Interviewer: An isoleucine on our target, a Rap1a immunity protein domain-containing protein from an unclassified Sphingomonas, meets several nanobody side chains at once.

The target is: MRTGWVVAVALICAPAGAQAMSVGEFLNKANALKAKGIFAMGSPDIKLLQSEMKGVSDAYRADLTAAQQAGRTPHSCPPPVGKARIGAKELLAEFEAIPAAQRGMSVKAAFYAMMKKRFPC

The starting nanobody is: QVQLVESGGGMVQPGGSLRLSCAASGFTFSDYIASWVRRAPGKGPEWVSTISKDSSQINYADSVKGRFTISRDNAKNTLYLQMNSLKPEDTALYYCAALNVDELALHWGQGTQVTVSS

Predicted complex (target, then binder):
């Protein structure tokens, strides 16, 4: 069954960009940027971390919309887009509070847990 | 609304001088490190200079050291680039950029054209 092997290869060969960034990785890159001082401006990690945050936020908002359209209870009940901002500083503070042994969890999972805690339905 | 707006570009002869300005609005400029970056025709972006929040740390690309001076006035939310002894190789679109590492916020201007030619 050649089609089944192709599907398995696609799942196994998911690009590194499809792998979820861990909280530990996120914190390590953010702290390295802080240590660079004025040299942080040239780091590719700024865009990488921004992209991670945007992707997670977009996925979260899409999940909320999908639940609403299906008549299901949403994951959490945040204010409308732009009315309450969780910036990088607040996100980093939440991630720093996660015990080091648990920082293998993805940024996405940690973000969703934070949003559930802050904005319960 | 976050904005960075460059000005002061123009045409100048080799050996001449220009002063670029970048006006910041919609964010707390004094919390940001700031840079000038240029893009020459047919080339990718080239870093020119960076200045820390309080101007205590400054660095320049080797190609502009001794000719260009970066400065900032946080009270006026403005970044500057004094360009002296201009060369044809300095012809480029000059952008300002501002970065806050704690917020992972990076802002860019639209650029101002500098043309150095006889």
């Amino acid at each position: 069954m050649r089609t089944g092997w192709v599907v398995a290869v696609a799942l196994i060969c998911a690009p590194a960009g499809a792998q979820a960034m861990s909280v530990g990785e996120f914190l390590n890159k953010a702290n390295a940027l802080k240590a660079k001082g004025i040299f942080a401006m040239g780091s590719p990690d700024i865009k990488l971390l921004q992209s991670e945050m945007k992707g997670v936020s977009d996925a979260y908002r899409a999940d909320l919309t999908a639940a609403q359209q299906a008549g299901r209870t949403p994951h959490s009940c945040p204010p409308p887009v732009g009315k309450a901002r969780i910036g990088a500083k607040e996100l980093l503070a939440e991630f720093e509070a996660i015990p080091a042994a648990q920082r293998g969890m993805s940024v996405k999972a940690a973000f969703y847990a934070m949003m559930k805690k802050r904005f319960p339905c | 609304q976050v904005q960075l707006v460059e000005s002061g570009g123009g045409m100048v002869q080799p050996g001449g001088s220009l002063r670029l300005s970048c006006a910041a609005s919609g964010f707390t400029f004094s919390d940001y490190i700031a840079s000038w970056v240029r893009r020459a025709p047919g080339k990718g972006p080239e870093w020119v200079s960076t200045i820390s929040k309080d101007s205590s740390q400054i660095n320049y690309a080797d190609s502009v050291k001794g000719r260009f001076t970066i400065s900032r006035d946080n009270a006026k939310n403005t970044l500057y680039l004094q360009m002296n002894s201009l060369k044809p190789e300095d012809t480029a679109l000059y952008y300002c950029a501002a970065l806050n590492v704690d917020e992972l916020a990076l802002h860019w201007g639209q650029g101002t054209q500098v043309t150095v030619s006889s």

How do they fit together?

Designer: That isoleucine, I38, faces CDR1 and CDR2, while CDR3 reaches target I46, L49 and A88. Numbering is sequential along each chain. All structures and outcomes here are computed, not measured.

Interviewer: What happens with the nanobody swaps N59S/L99D?

Designer: N59 in CDR2 grazes target I38 and F39; L99 in CDR3 rests on target A40, M41 and I46. The pair is predicted to be strongly deleterious. No reliable pose emerges, plausibly because aspartate puts charge against a nonpolar patch.

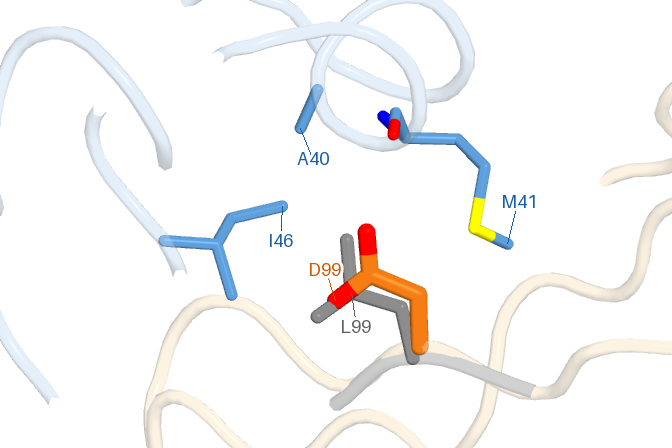
L99D overlaid on the earlier pose, old side chain gray, new orange, and target A40, M41 and I46 blue. Dashes in these pictures mark polar contacts in a single prediction; the text counts only contacts that most of the models share.

Interviewer: And Q57A/V101W?

Designer: Q57 in CDR2 contacts target I38; V101 in CDR3 meets target L33 and K34. This is a much poorer predicted binder. Its placement is uncertain, and tryptophan may be too bulky.

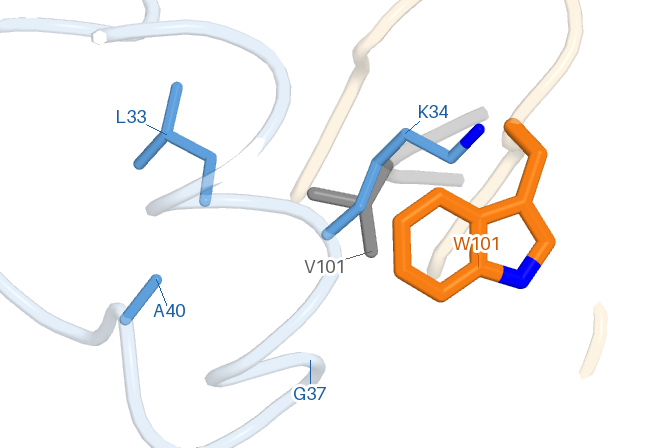
V101W beside target L33 and K34.

Interviewer: What about S35R/S52Y?

Designer: S35 in CDR1 lies against target M41; S52 in CDR2 skims target I38. Binding is far less likely, by the model. No convincing pose remains, perhaps because larger side chains crowd the interface.

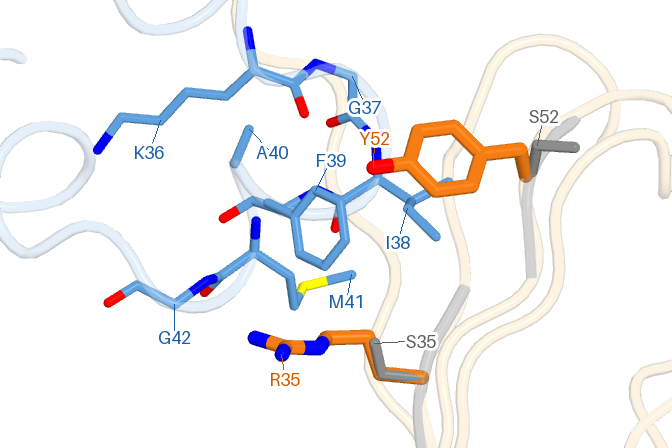
S35R/S52Y overlaid on the earlier pose, near target I38 and M41.

Interviewer: How does S52W/E103Q fare?

Designer: S52 only brushes target I38, as CDR3's E103 does target A88 and K89. The step is predicted to destabilize the complex severely, leaving no dependable structure to explain why.

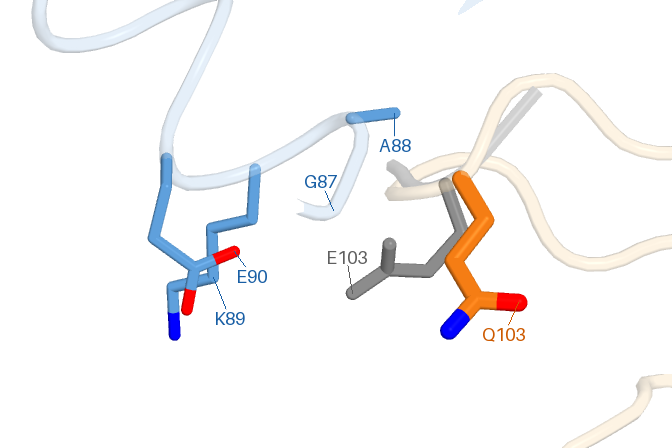
E103Q beside target A88 and K89.

Interviewer: And L104I/A105R, in CDR3?

Designer: L104 contacts target L49 and A88, and its backbone hydrogen-bonds to target Q50, which A105 grazes. The pair is predicted to be beneficial and joins the parent sequence, on which further swaps build. I104 keeps those contacts and adds target L33, I46 and M53, while binder E103 gains a hydrogen bond to target K89's backbone. Binder V101 loosens from target L33, and R105 nears the like-charged target R85. Isoleucine's fit probably helps, though neither swap is isolated.

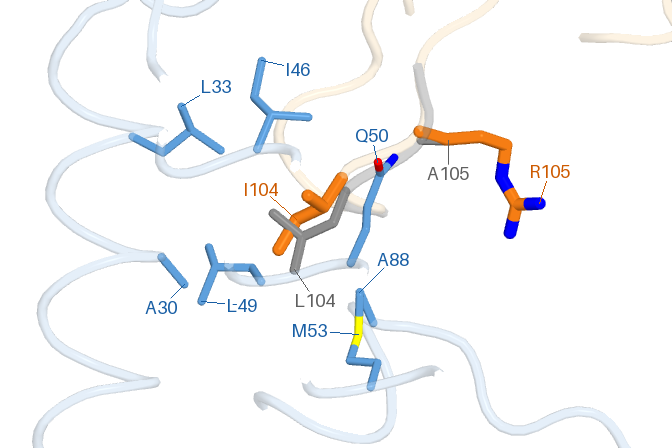
L104I/A105R among target L33, I46, L49 and M53.

Interviewer: What does Q57I/E103D do?

Designer: Q57 meets target I38; E103 hydrogen-bonds to the backbone of target A88 and K89. The swaps are predicted to be highly damaging. I57 keeps its contact, but D103 loses both bonds, presumably for lack of reach.

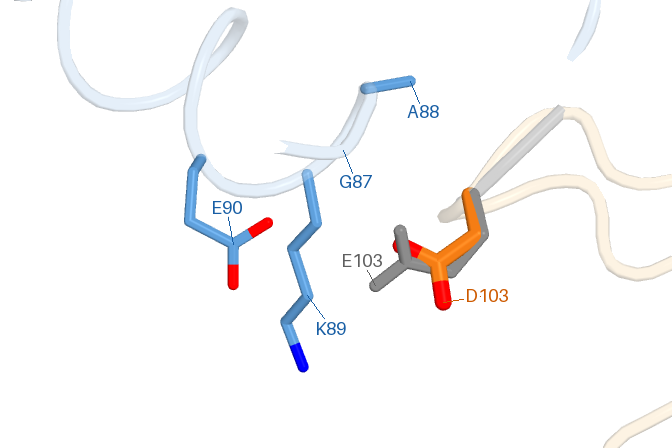
E103D beside target A88 and K89.

Interviewer: And I104H/L106V?

Designer: I104 occupies the hydrophobic pocket around target L49; L106 skims target M41 and Q50. The result is a far poorer predicted binder, without a reliable pose. Histidine may be too polar there.

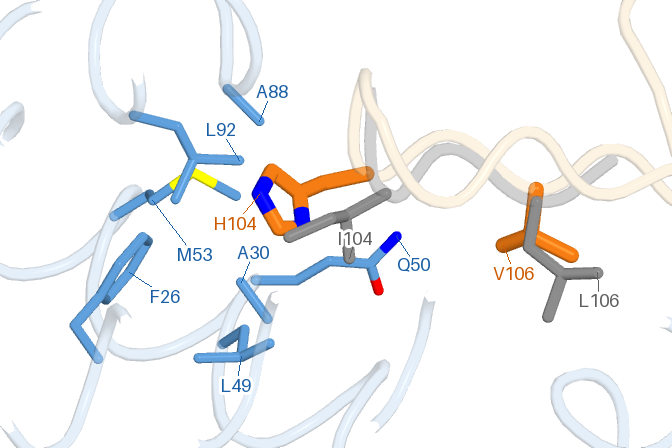
I104H/L106V overlaid on the earlier pose, near target L49, Q50 and M53.

Interviewer: What about I33N/Q57T?

Designer: Both original residues contact target I38, and I33, in CDR1, also meets target M41. This step is predicted to be deleterious. N33 loses M41 and T57 hardly reaches I38, suggesting poorer nonpolar coverage. Elsewhere, binder W47 gains target F39, and binder D102 replaces E103 in bonding to target K89.

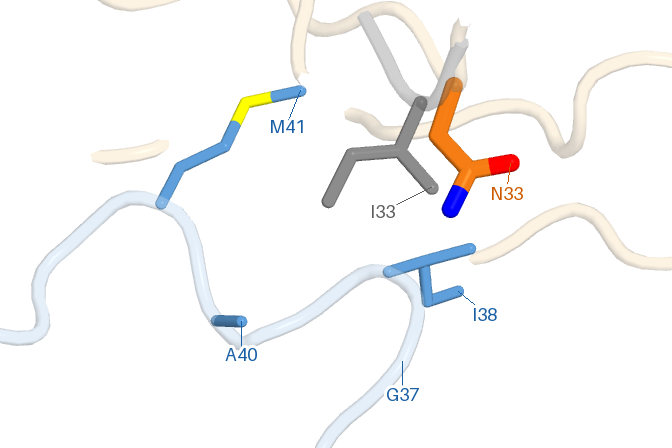
I33N beside target I38 and M41.

Interviewer: How about E103D/I104L?

Designer: E103 bonds to the target backbone at A88 and K89, and I104 fills the pocket. By the model, the variant is much less likely to bind. Both bonds vanish and leucine touches less of the pocket, so either swap could contribute.

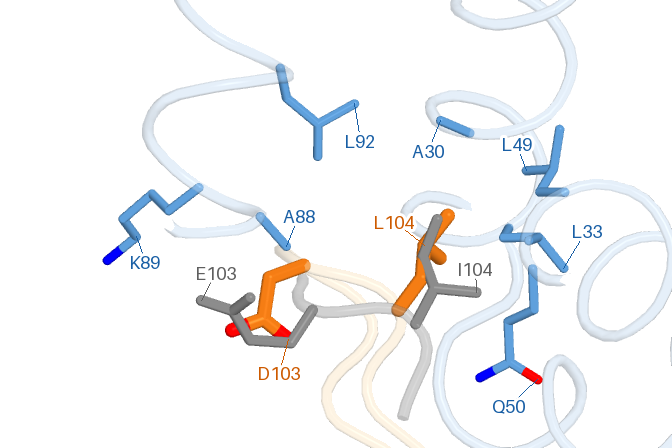
E103D/I104L near target L33, L49 and A88.

Interviewer: And T50V/I58V, in CDR2?

Designer: T50 sits against target I38, which I58 only brushes. The pair is predicted to stabilize the complex and enters the parent sequence. Essentially unchanged contacts don't explain the gain, though trading threonine's hydroxyl for a methyl may suit that greasy neighbor.

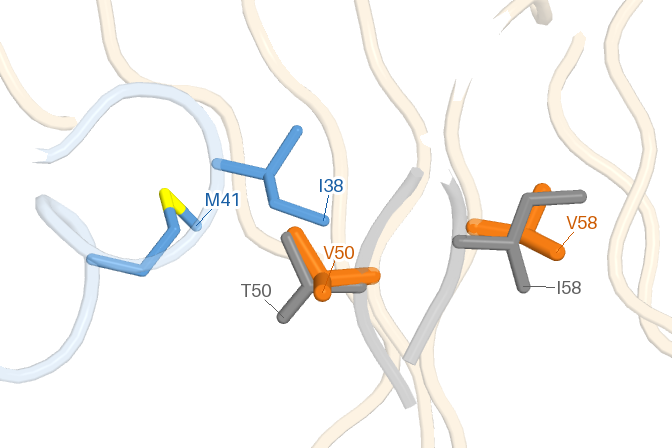
T50V/I58V near target I38 and M41.

Interviewer: What comes of L99V/R105S?

Designer: L99 covers target A40, M41 and I46; R105 grazes target Q50. This is a poorer predicted binder. The shorter valine loses A40, which may matter, although binder I104 picks up target F26.

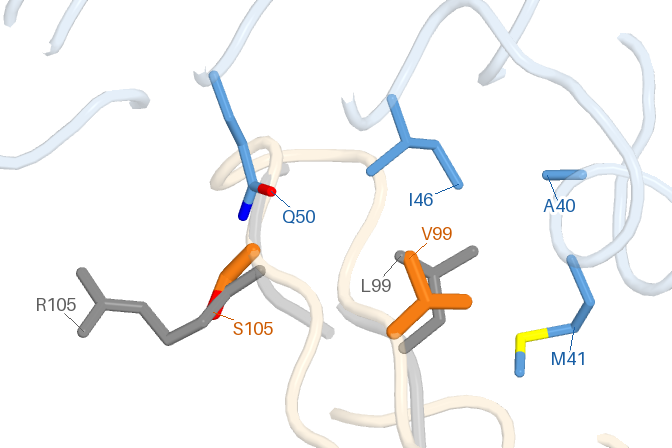
L99V/R105S near target A40, M41, I46 and Q50.

Interviewer: And V58M/I104F?

Designer: V58 skims target I38, while I104 nestles against target L49 and M53. The step is predicted to be strongly deleterious. M58 stays peripheral; F104 adds target F26 and A30 but loses I46. Shape may count for more than extra contacts.

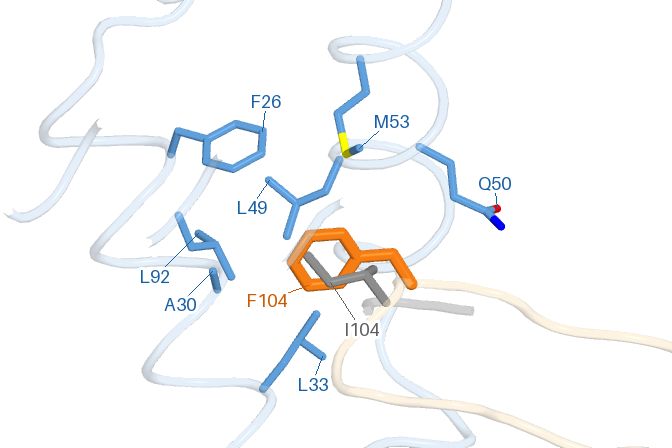
I104F among target F26, A30, L49 and M53.

Interviewer: What about D102Y/I104T?

Designer: D102 lightly touches target K34, A88, K89 and L92, beside I104's pocket. Binding becomes far less likely, by the model, and the pose is uncertain. Threonine branches like isoleucine but may be too small and polar.

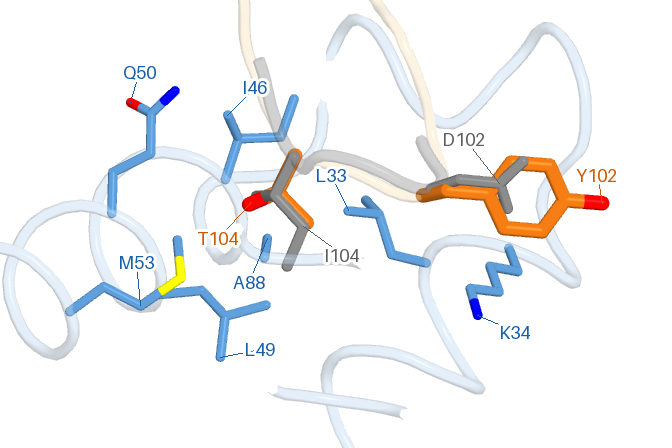
D102Y/I104T overlaid on the earlier pose, near target K34, L49 and A88.

Interviewer: How does V50N/V101D fare?

Designer: V50 contacts target I38; V101 now just brushes target L33, K34 and A40. The pair is predicted to destabilize the complex greatly. No trustworthy pose results, possibly because burying these polar groups is costly.

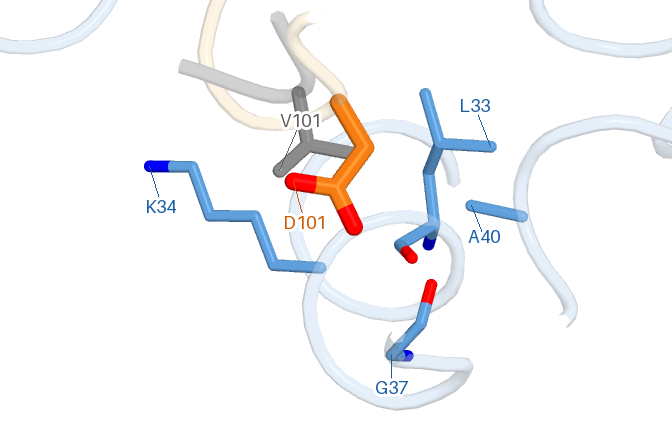
V101D overlaid on the earlier pose, near target L33, K34 and A40.

Interviewer: And L99F/D102E?

Designer: L99 rests on target A40, M41 and I46, and D102 grazes target K89. The step is predicted to be neutral, so the parent sequence stays. F99 covers the same patch, apparently fitting. E102 gains a salt bridge and a backbone hydrogen bond with K89, without net benefit.

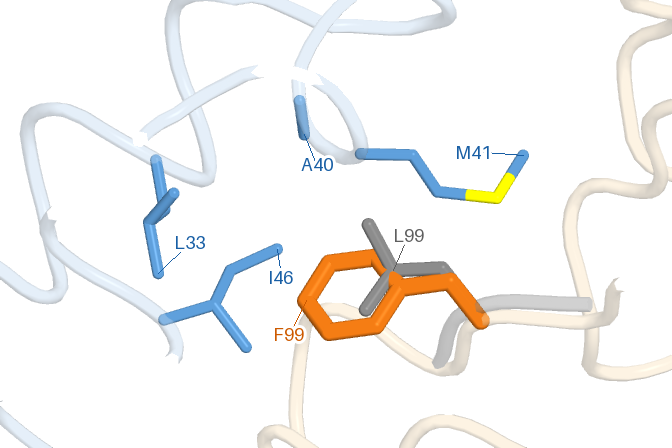
L99F against target A40, M41 and I46.

Interviewer: What does V50Y/I104M do?

Designer: V50 meets target I38, and I104 sits in the pocket. These swaps are predicted to be severely damaging, with no dependable pose. Tyrosine may crowd I38, or flexible methionine may fit poorly.

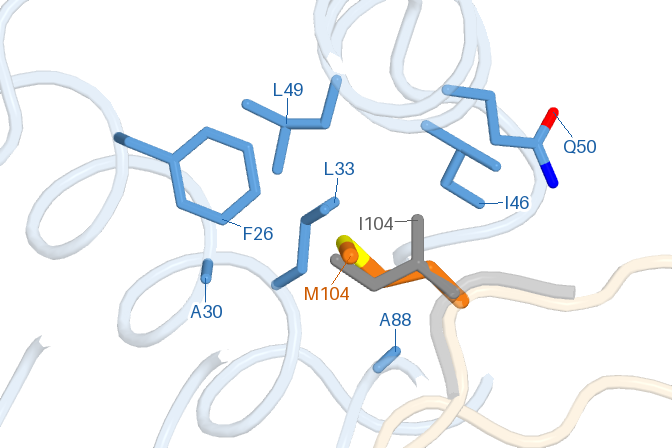
I104M among target L33, I46 and L49.

Interviewer: And L99W/E103M?

Designer: L99 covers the patch around target M41; E103 bonds to target A88's backbone. The variant is a much poorer predicted binder and cannot be placed reliably. Tryptophan may be oversized, and methionine is a poor hydrogen-bond partner.

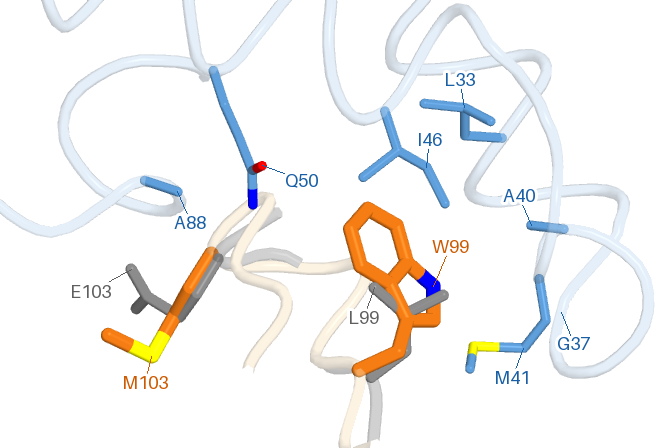
L99W/E103M near target M41, I46 and A88.

Interviewer: What about I51L/E103Q?

Designer: I51 in CDR2 skims target I38; E103 bonds to target A88 near the like-charged target E90. The pair is predicted to be tolerated, with no gain, and isn't kept. L51 remains marginal, and Q103 retains the bond without the charge. Reach therefore seems more important than charge, which casts suspicion on S52W in the earlier pairing with E103Q.

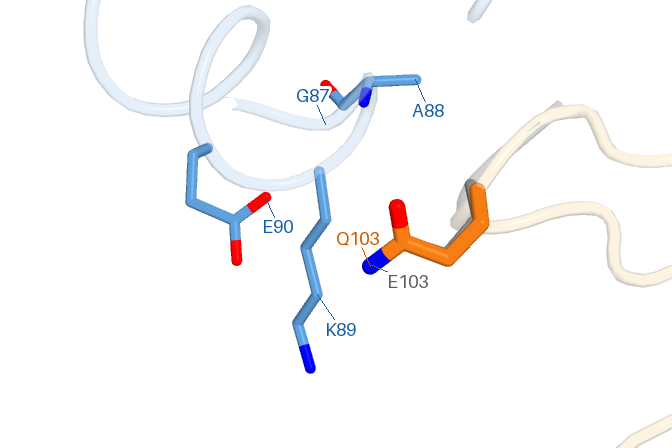
E103Q beside target A88 and E90.

Interviewer: And I33G/V50T?

Designer: Both original residues contact target I38, and I33 also meets target M41. The step is predicted to destabilize the complex. T50 keeps its contact, but glycine scarcely touches either residue, and binder Q57 loses I38. New contacts with target G37, F39 and M41 elsewhere apparently don't compensate.

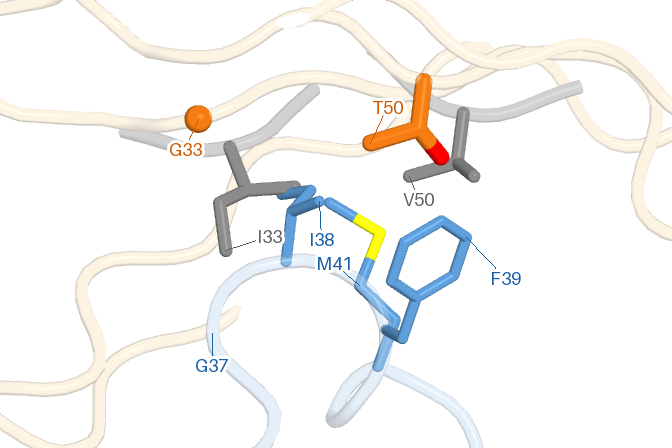
I33G/V50T near target I38 and M41.

Interviewer: Which design comes out best?

Designer: The one carrying T50V/I58V/L104I/A105R is a better predicted binder than the start, with a moderately confident modelled interface.

Its sequence is: QVQLVESGGGMVQPGGSLRLSCAASGFTFSDYIASWVRRAPGKGPEWVSVISKDSSQVNYADSVKGRFTISRDNAKNTLYLQMNSLKPEDTALYYCAALNVDEIRLHWGQGTQVTVSS

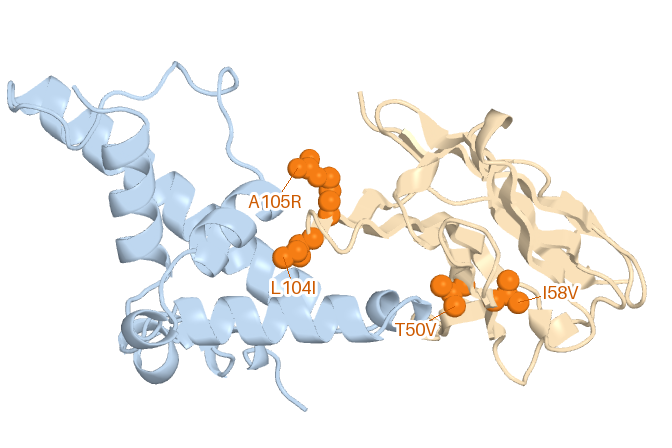
The final complex, target pale blue and binder pale orange, with changed side chains as orange spheres.

Interviewer: What does this target want from a binder?

Designer: The predictions favor closely fitted nonpolar side chains: isoleucine at binder position 104 for the pocket lined by target L33, I46, L49, M53 and A88; binder I33 and V50 around target I38; and leucine or phenylalanine at 99 over target A40, M41 and I46. At binder 103, they favor glutamate or glutamine, long enough to hydrogen-bond to target A88's backbone.

Because the swaps come in pairs, individual effects remain inferences. Still, the predictions argue against putting charged or polar groups on those nonpolar patches, shortening binder residues 33, 99 or 103, replacing I104, and adding very bulky side chains at 35, 50, 52, 99 or 101.